The target was the beta subunit of nitrile hydratase from a Betaproteobacteria bacterium: MPYNVIVSMRWQPGQILRVRPISRLGHSRTPGFIEGKIGRVVRDWGDFPDPEELARGNQSAPLVGVYLLEFDPSELWPQKGVRHEHRVLVDVFSPNLEPL

Our starting binder was an antibody Fv, numbered here sequentially along each chain: VH: EVQLLESGGGLVQPGGSLRLSCAVSGIPLYLHIMNWVRQAPGKGLEWIGIIFGAGFTFYATWAKGRFTISRDNSKNTVYLQMNSLRAEDTAVYYCARNSQGGRIPFALDLWGQGTLVTVSS VL: DIQMTQSPSSVSASVGDRVTITCQSSPSIDVGYVSWYQQKPGKAPKLLIYERSKLQSGVPSRFSGSGSGTDFTLTISSLQPEDFATYYCGGADIYTMLLTFGGGTKVEIK

Predicted structure:
Amino acid sequence: MPYNVIVSMRWQPGQILRVRPISRLGHSRTPGFIEGKIGRVVRDWGDFPDPEELARGNQSAPLVGVYLLEFDPSELWPQKGVRHEHRVLVDVFSPNLEPL
Amino acid sequence: EVQLLESGGGLVQPGGSLRLSCAVSGIPLYLHIMNWVRQAPGKGLEWIGIIFGAGFTFYATWAKGRFTISRDNSKNTVYLQMNSLRAEDTAVYYCARNSQGGRIPFALDLWGQGTLVTVSS
Amino acid sequence: DIQMTQSPSSVSASVGDRVTITCQSSPSIDVGYVSWYQQKPGKAPKLLIYERSKLQSGVPSRFSGSGSGTDFTLTISSLQPEDFATYYCGGADIYTMLLTFGGGTKVEIK
Repeated sequence: MPYNVIVSMRWQPGQILRVRPISRLGHSRTPGFIEGKIGRVVRDWGDFPDPEELARGNQSAPLVGVYLLEFDPSELWPQKGVRHEHRVLVDVFSPNLEPL
Repeated sequence: EVQLLESGGGLVQPGGSLRLSCAVSGIPLYLHIMNWVRQAPGKGLEWIGIIFGAGFTFYATWAKGRFTISRDNSKNTVYLQMNSLRAEDTAVYYCARNSQGGRIPFALDLWGQGTLVTVSS
Repeated sequence: DIQMTQSPSSVSASVGDRVTITCQSSPSIDVGYVSWYQQKPGKAPKLLIYERSKLQSGVPSRFSGSGSGTDFTLTISSLQPEDFATYYCGGADIYTMLLTFGGGTKVEIK
């Protein structure tokens, strides 16, 4: 594109993404048990103010995408004893997601 | 058909607590963003907060610390926990669904019938 | 926080009249986050217009929305008996996640 366009990253339902490992200072919105794990996009919730910036009191928080991700329990807890019949759902903000 | 049905309203004393329920039928709740909105008698609408499909929440500034929104997707139900209630919390409380699709998280396209909470000594 | 100032607070009108209701936001808001609701006594609000000018499914085409920046308008082109109700605008500040409603406009039979 020859002009400056601010476009939110849009992932599609069914797409497989990795949750970024925790390496961002002050980030507390991603549950630790999904960091580094692979999940599937179930729903795109749309654009919302970055909750990390809101927690810092930034009244001009940038917009980020928010997605409902589904994780297989075996991906989250590969050791034995994890129930395999229940999918785990987590709302995840796009700065914490990356393509494989 | 999709229906939202609030329940749990009633008379409560100042300083008390109350939990409202919003039973959702006709759709799987985890695919939807839900809101609570209240309306004092003879007054306008006042947004309380929003809850995402897996439980992430935001609240109006005045509601933080006293009101908590939660959901139980296995029961297809959204809840509003209200603590430290005051007379000014007297209102009809509605649950409402965000419109689906796109970038429009704040149009409320489906509303329940409401449940009345009266805070009085 | 966004303030949504709605006017007039009430209007008396006859069937067939054109009715215009305005909302003024402070500060300016994106039109994609402007909505309009109808509420009849004892009933829940009903979404009429979303994204400033898009008509919700099942809503008669006599309802329309317009505006930009800080000024937004709901128009009923030919008032019908079932349109006597209170109308609210809604606006969202996407930078703070706050949804705000206007104070309401009661449309009454003249």

The site centered on target strands carrying Trp45, Phe48, Val66, Leu89 and Asp91. Heavy-chain CDR-H2 lay across this largely hydrophobic patch, with CDR-H1, CDR-H3 and light-chain CDR-L3 around it. All the structures and binding effects we will discuss were computed, and would need confirming by experiment.

## Heavy-chain A54L and G101K

Heavy-chain Ala54 sat against target Leu89, Val90 and Asp91, while heavy-chain Gly101 had no steady partner. With A54L and G101K, predicted binding went down sharply, and the starting design remained the incumbent, our best so far. No reliable pose emerged. Leucine may have crowded the site, though lysine could also have been responsible.

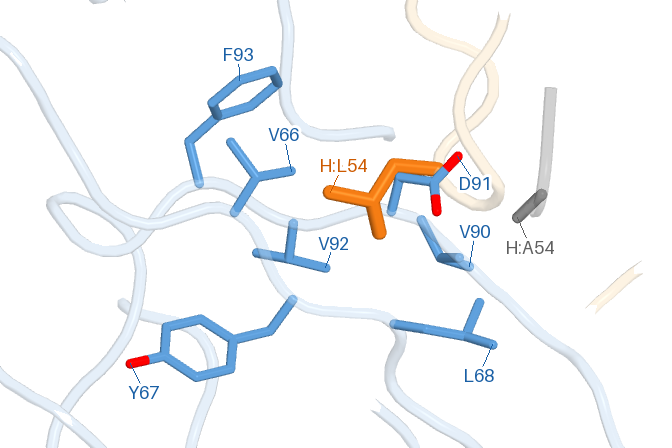
Heavy-chain A54L is overlaid on the earlier pose near target Val90 and Asp91, with the old side chain gray, the new orange and the target blue. Only one of the repeated predictions is pictured each time, with dashes for its possible hydrogen bonds; the description keeps to bonds found in a majority of the models.

## Heavy-chain G53K

Heavy-chain Gly53 grazed target Trp45, Leu68 and Asp91. Built from the incumbent, G53K was predicted to be much the weaker binder. It could not be placed confidently, perhaps because a long, charged side chain did not fit where glycine had.

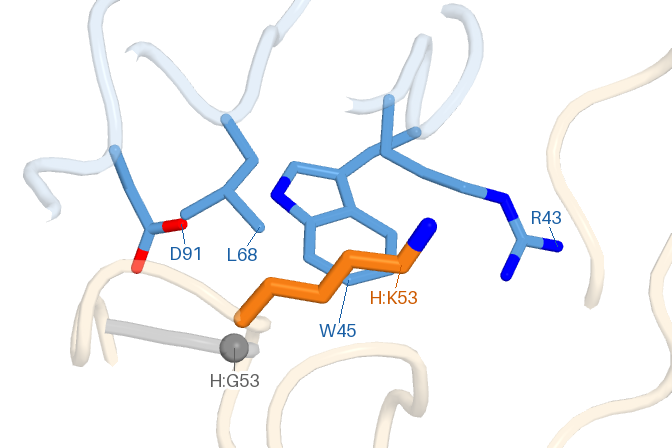
Heavy-chain G53K is overlaid on the earlier pose near target Trp45, Leu68 and Asp91.

## Heavy-chain F58Y and light-chain I94L

Heavy-chain Phe58 touched target Pro51 and Leu54, and light-chain Ile94 touched target Leu63. Modeling suggested that, upon F58Y and I94L, the binder gained affinity, making this the incumbent. The tyrosine met target Phe48 and Leu54 and hydrogen-bonded to the target's Pro49 backbone, while the leucine kept its predecessor's contact. The added hydroxyl plausibly helped, but neither substitution was tested alone.

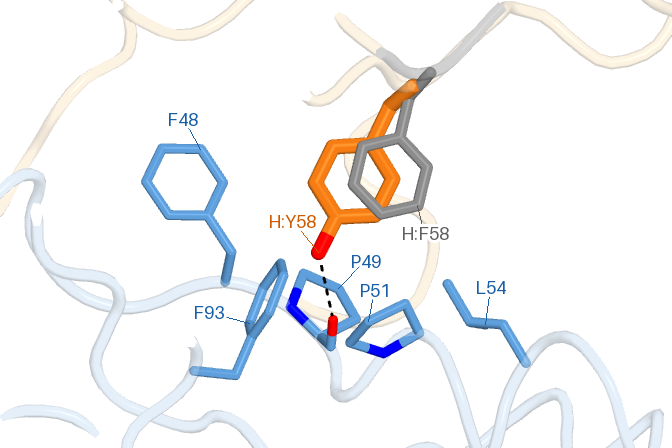
Heavy-chain F58Y is shown with target Phe48, Pro49 and Leu54.

## Heavy-chain F52M and A54N

Heavy-chain Phe52 nestled against target Trp45, Phe48 and Val66, and heavy-chain Ala54 against target Leu89 through Asp91. The F52M and A54N variant was predicted to engage the target far less strongly than the incumbent did. Without a trustworthy pose, contacts could not explain why, though enlarging heavy-chain position 54 was again a suspect.

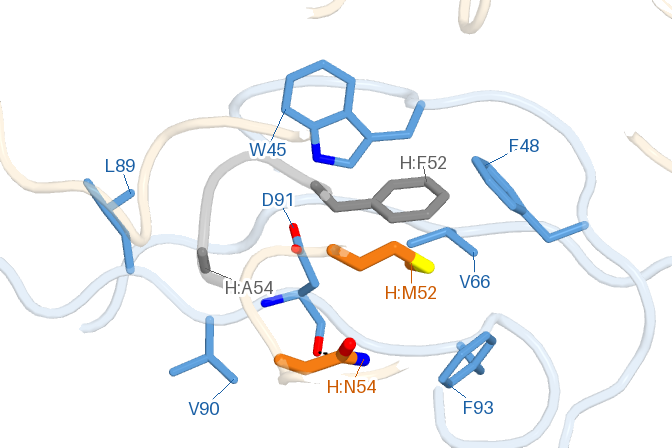
Heavy-chain F52M and A54N are shown with target Trp45, Phe48 and Asp91.

## Heavy-chain Y58L and light-chain Y33L

Heavy-chain Tyr58 contacted target Phe48, Pro49 and Leu54, whereas light-chain Tyr33 made no lasting contact. The computed affinity with Y58L and Y33L trailed the incumbent's. Neither leucine held on to the target, so losing the heavy-chain ring and its hydrogen bond seemed the likelier cause.

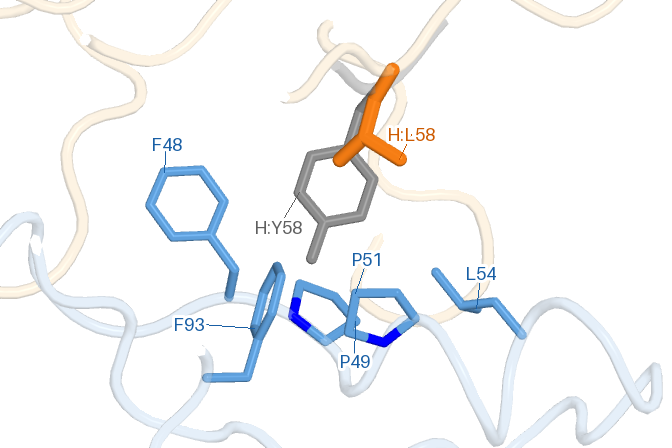
Heavy-chain Y58L is shown with target Phe48, Pro49 and Leu54.

## Heavy-chain R103S

In the incumbent, heavy-chain Arg103 only brushed target Arg10, Gly46 and Asp47. With R103S, predicted binding stayed about level, and arginine was kept. Serine still skimmed the latter two. Arginine's attraction to the aspartate may have been offset by the nearby positive charge.

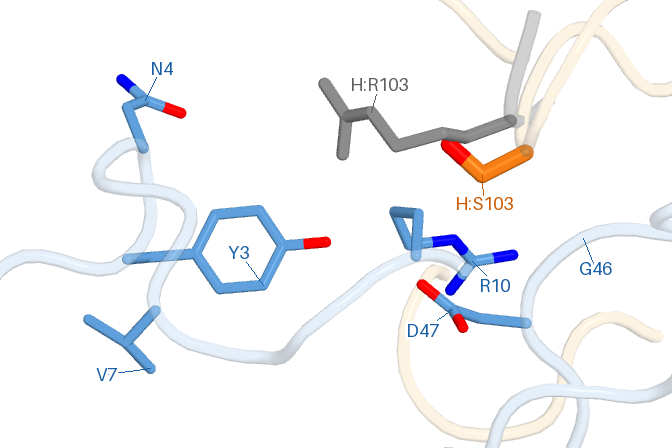
Heavy-chain R103S is shown with target Arg10, Gly46 and Asp47.

## Heavy-chain F106Y

Heavy-chain Phe106 rested on target Phe48. The F106Y variant was modeled as neither clearly stronger nor weaker, and was not adopted. Tyrosine preserved the packing and hydrogen-bonded to the target's Asp47 backbone, perhaps only repaying the cost of displacing water.

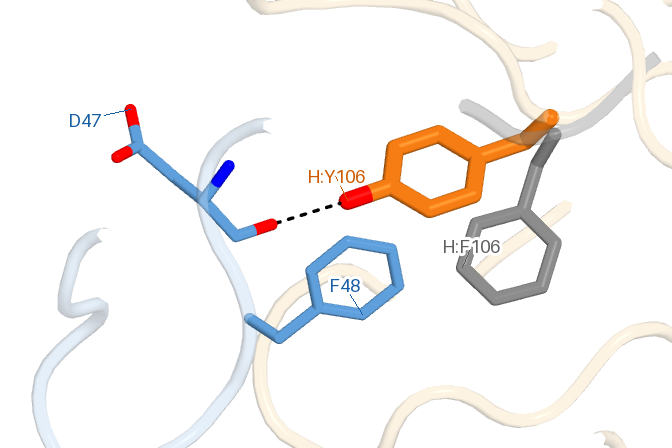
Heavy-chain F106Y is shown with target Asp47 and Phe48.

## Heavy-chain F52R

Heavy-chain Phe52 lay among target Trp45, Phe48 and Val66. Modeling suggested that, upon F52R, the binder lost much of its affinity. No convincing pose was found, probably because burying a charge among hydrophobic side chains is costly.

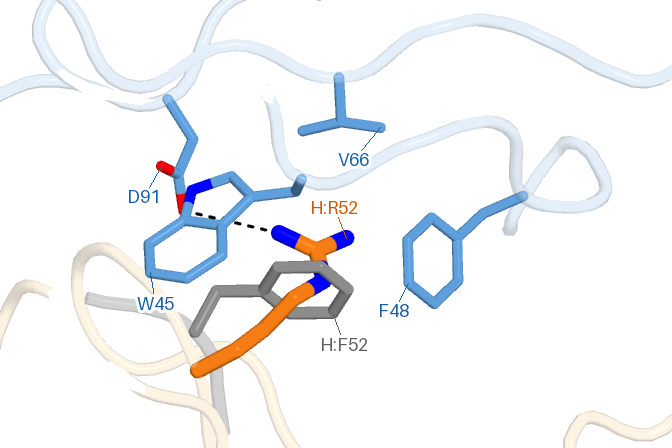
Heavy-chain F52R is shown with target Trp45, Phe48 and Val66.

## Light-chain M97Q

Light-chain Met97 leaned on target Phe48 and Pro49. The M97Q variant was predicted to engage the target more strongly than the incumbent did, and replaced it. Glutamine made no steady contact, but light-chain Leu98 now packed against both target residues. The benefit may therefore have come from the loop settling differently.

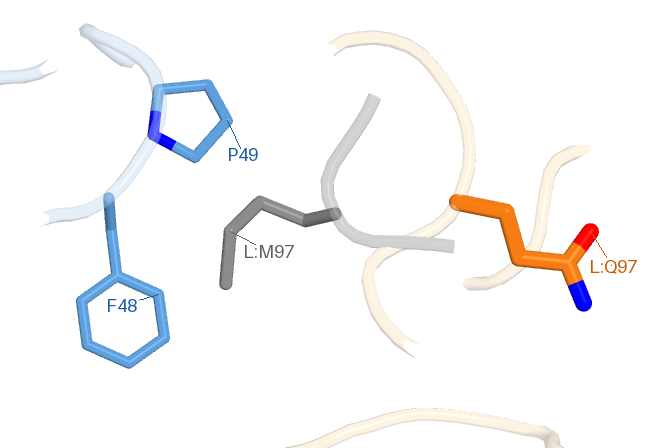
Light-chain M97Q is shown with target Phe48 and Pro49.

## Heavy-chain Y30A and P105I

Heavy-chain Tyr30 covered target Leu68 and Leu89, and heavy-chain Pro105 met target Phe48. The expected affinity with Y30A and P105I fell short of the incumbent's. Alanine scarcely reached the target, isoleucine had no stable contact, and other interactions vanished, including the heavy-chain Tyr58 hydrogen bond. Either substitution could have loosened the wider interface.

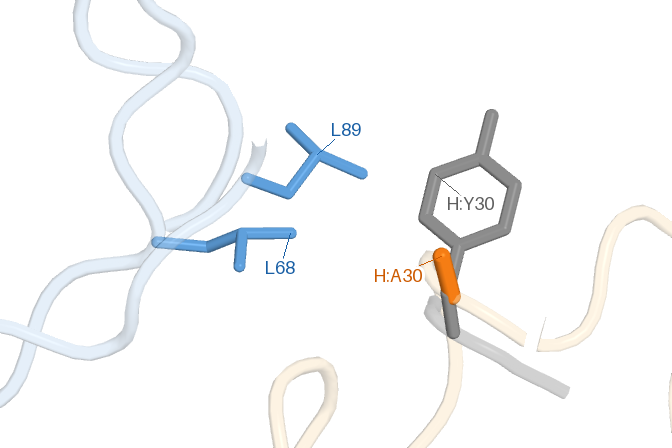
Heavy-chain Y30A is shown with target Leu68 and Leu89.

## Heavy-chain I50Y and F56N

Heavy-chain Ile50 grazed target Phe48, while heavy-chain Phe56 packed against target Arg29, Pro51, Asp91 and Phe93. With I50Y and F56N, predicted binding dropped steeply. Asparagine kept only a faint touch on target Asp91, without the former backbone hydrogen bond. Tyrosine settled on target Phe48, and light-chain Leu98 lost its packing. Both the missing ring and the added bulk may have mattered.

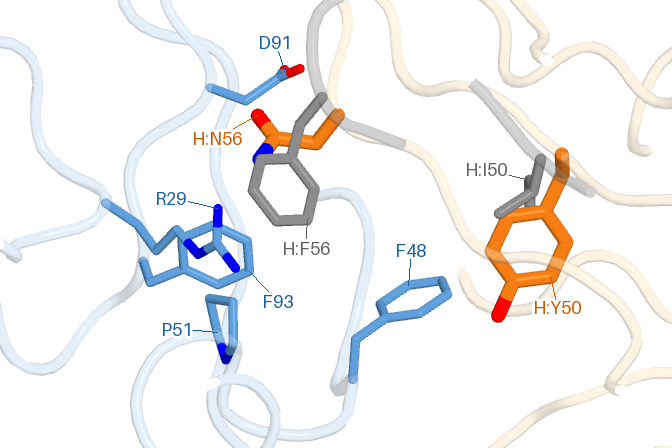
Heavy-chain I50Y and F56N are shown with target Phe48, Pro51, Asp91 and Phe93.

## Heavy-chain A54G and light-chain Y95S

Heavy-chain Ala54 still contacted target Leu89 through Asp91, and light-chain Tyr95 lay on target Gln59 and Ser60. The variant with A54G and Y95S was the stronger predicted binder and became the incumbent. Glycine retained just the backbone hydrogen bond to target Asp91, and serine made only glancing contacts. Less packing did not explain the gain, though either smaller residue might have relieved strain.

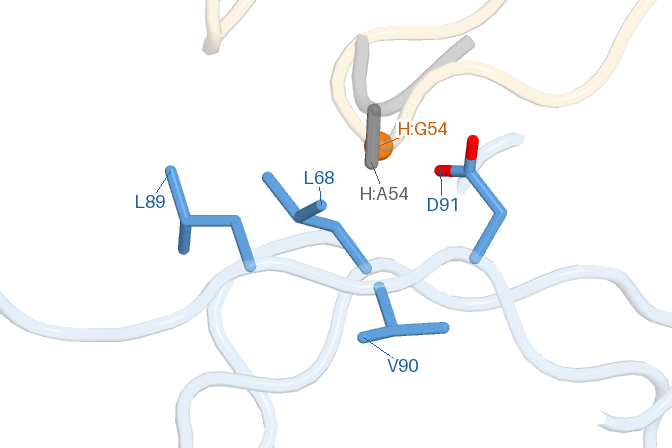
Heavy-chain A54G is shown with target Leu89, Val90 and Asp91.

## Heavy-chain F56Y

Heavy-chain Phe56 spanned target Arg29, Pro51, Asp91 and Phe93. Modeling suggested that, upon F56Y, the binder roughly retained its affinity, so the incumbent stood. Tyrosine kept all those partners except the arginine, implying that the shared ring did most of the work.

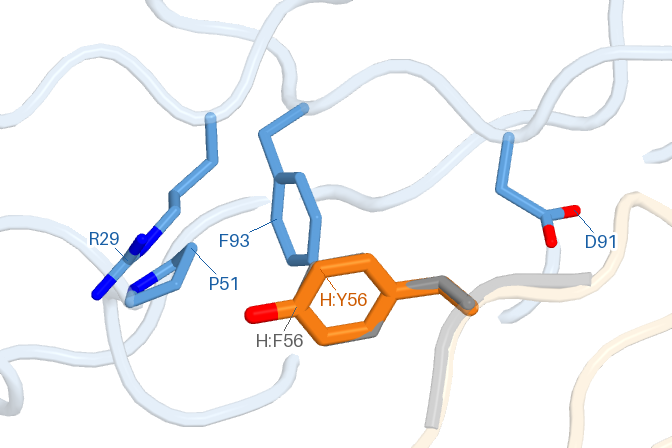
Heavy-chain F56Y is shown with target Arg29, Pro51, Asp91 and Phe93.

## Heavy-chain F52R revisited

Heavy-chain Phe52 now touched target Asp91 alongside Trp45, Phe48 and Val66. In this background, too, the F52R variant was predicted to engage the target far less strongly than the incumbent did. Its pose was again uncertain, consistent with a patch that disfavored buried charge despite the nearby aspartate.

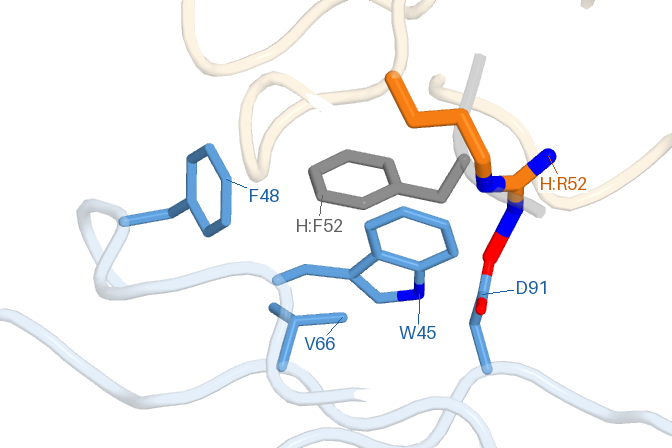
Heavy-chain F52R is shown with target Trp45, Phe48, Val66 and Asp91.

## Heavy-chain G54Y and F106N

Heavy-chain Gly54 hydrogen-bonded to target Asp91, and heavy-chain Phe106 rested on target Phe48. The computed affinity with G54Y and F106N lagged far behind the incumbent's. Tyrosine kept the bond and reached target Leu68 and Leu89, but heavy-chain Phe52 and Phe56 each lost an interaction with target Asp91. Asparagine found no steady partner. A displaced CDR-H2, lost aromatic packing, or both could have been responsible.

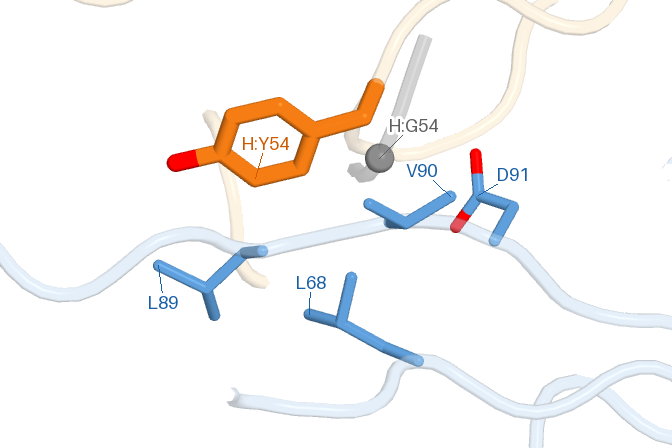
Heavy-chain G54Y is shown with target Leu68, Leu89 and Asp91.

## Heavy-chain F52M and F56Y

Heavy-chain Phe52 occupied the patch around target Trp45 and Phe48, and heavy-chain Phe56 the one around target Pro51 and Phe93. With F52M and F56Y, predicted binding essentially stayed put, as did the incumbent. Methionine kept its predecessor's partners, tyrosine behaved as before, and heavy-chain Ile50 replaced heavy-chain Pro105 against target Phe48. This tolerance of methionine pointed toward A54N in the earlier pairing, although the background differed.

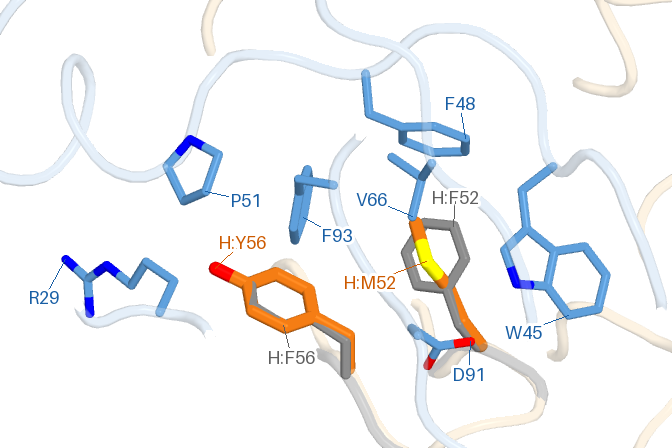
Heavy-chain F52M and F56Y are shown with target Trp45, Phe48, Pro51 and Phe93.

## Heavy-chain I104P

Heavy-chain Ile104 had no persistent target contact. The I104P variant was modeled as neither appreciably stronger nor weaker, and was set aside. Proline also stayed clear of the target, which probably explained the tolerance, though light-chain Leu94 lost its packing against target Pro49.

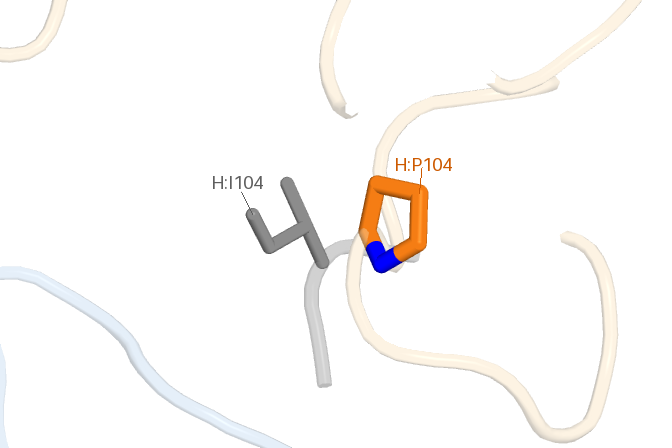
Heavy-chain I104P is shown with no target residue close enough to draw.

## What the predictions favored

The best design carried heavy-chain A54G and F58Y with light-chain I94L, Y95S and M97Q, and was predicted to bind far better than the starting antibody: VH: EVQLLESGGGLVQPGGSLRLSCAVSGIPLYLHIMNWVRQAPGKGLEWIGIIFGGGFTYYATWAKGRFTISRDNSKNTVYLQMNSLRAEDTAVYYCARNSQGGRIPFALDLWGQGTLVTVSS VL: DIQMTQSPSSVSASVGDRVTITCQSSPSIDVGYVSWYQQKPGKAPKLLIYERSKLQSGVPSRFSGSGSGTDFTLTISSLQPEDFATYYCGGADLSTQLLTFGGGTKVEIK

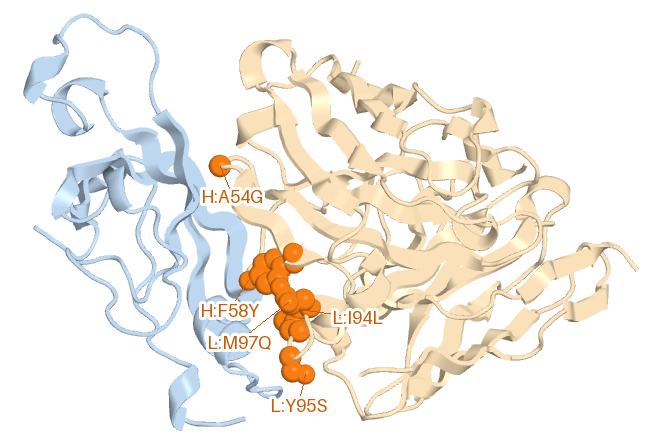
The final complex is shown with the target pale blue, the binder pale orange and the changed side chains as orange spheres.

Heavy-chain CDR-H2 carried the modeled interface, with backbone hydrogen bonds to target Asp91 from positions 54 through 56. In that loop, the predictions favored hydrophobic phenylalanine or methionine at 52, glycine at 53, a very small residue at 54, an aromatic ring at 56 and tyrosine at 58. Around it, they favored keeping the packing of heavy-chain Tyr30, Pro105 and an aromatic residue at 106, alongside light-chain Leu94, a small Ser95 and a polar Gln97. Many of these preferences rested on paired substitutions and remained tentative.

Above all, the predictions argued against putting long, positively charged side chains at heavy-chain 52 or 53, adding bulk at 54, or trading the rings at 56 and 106 for small polar residues.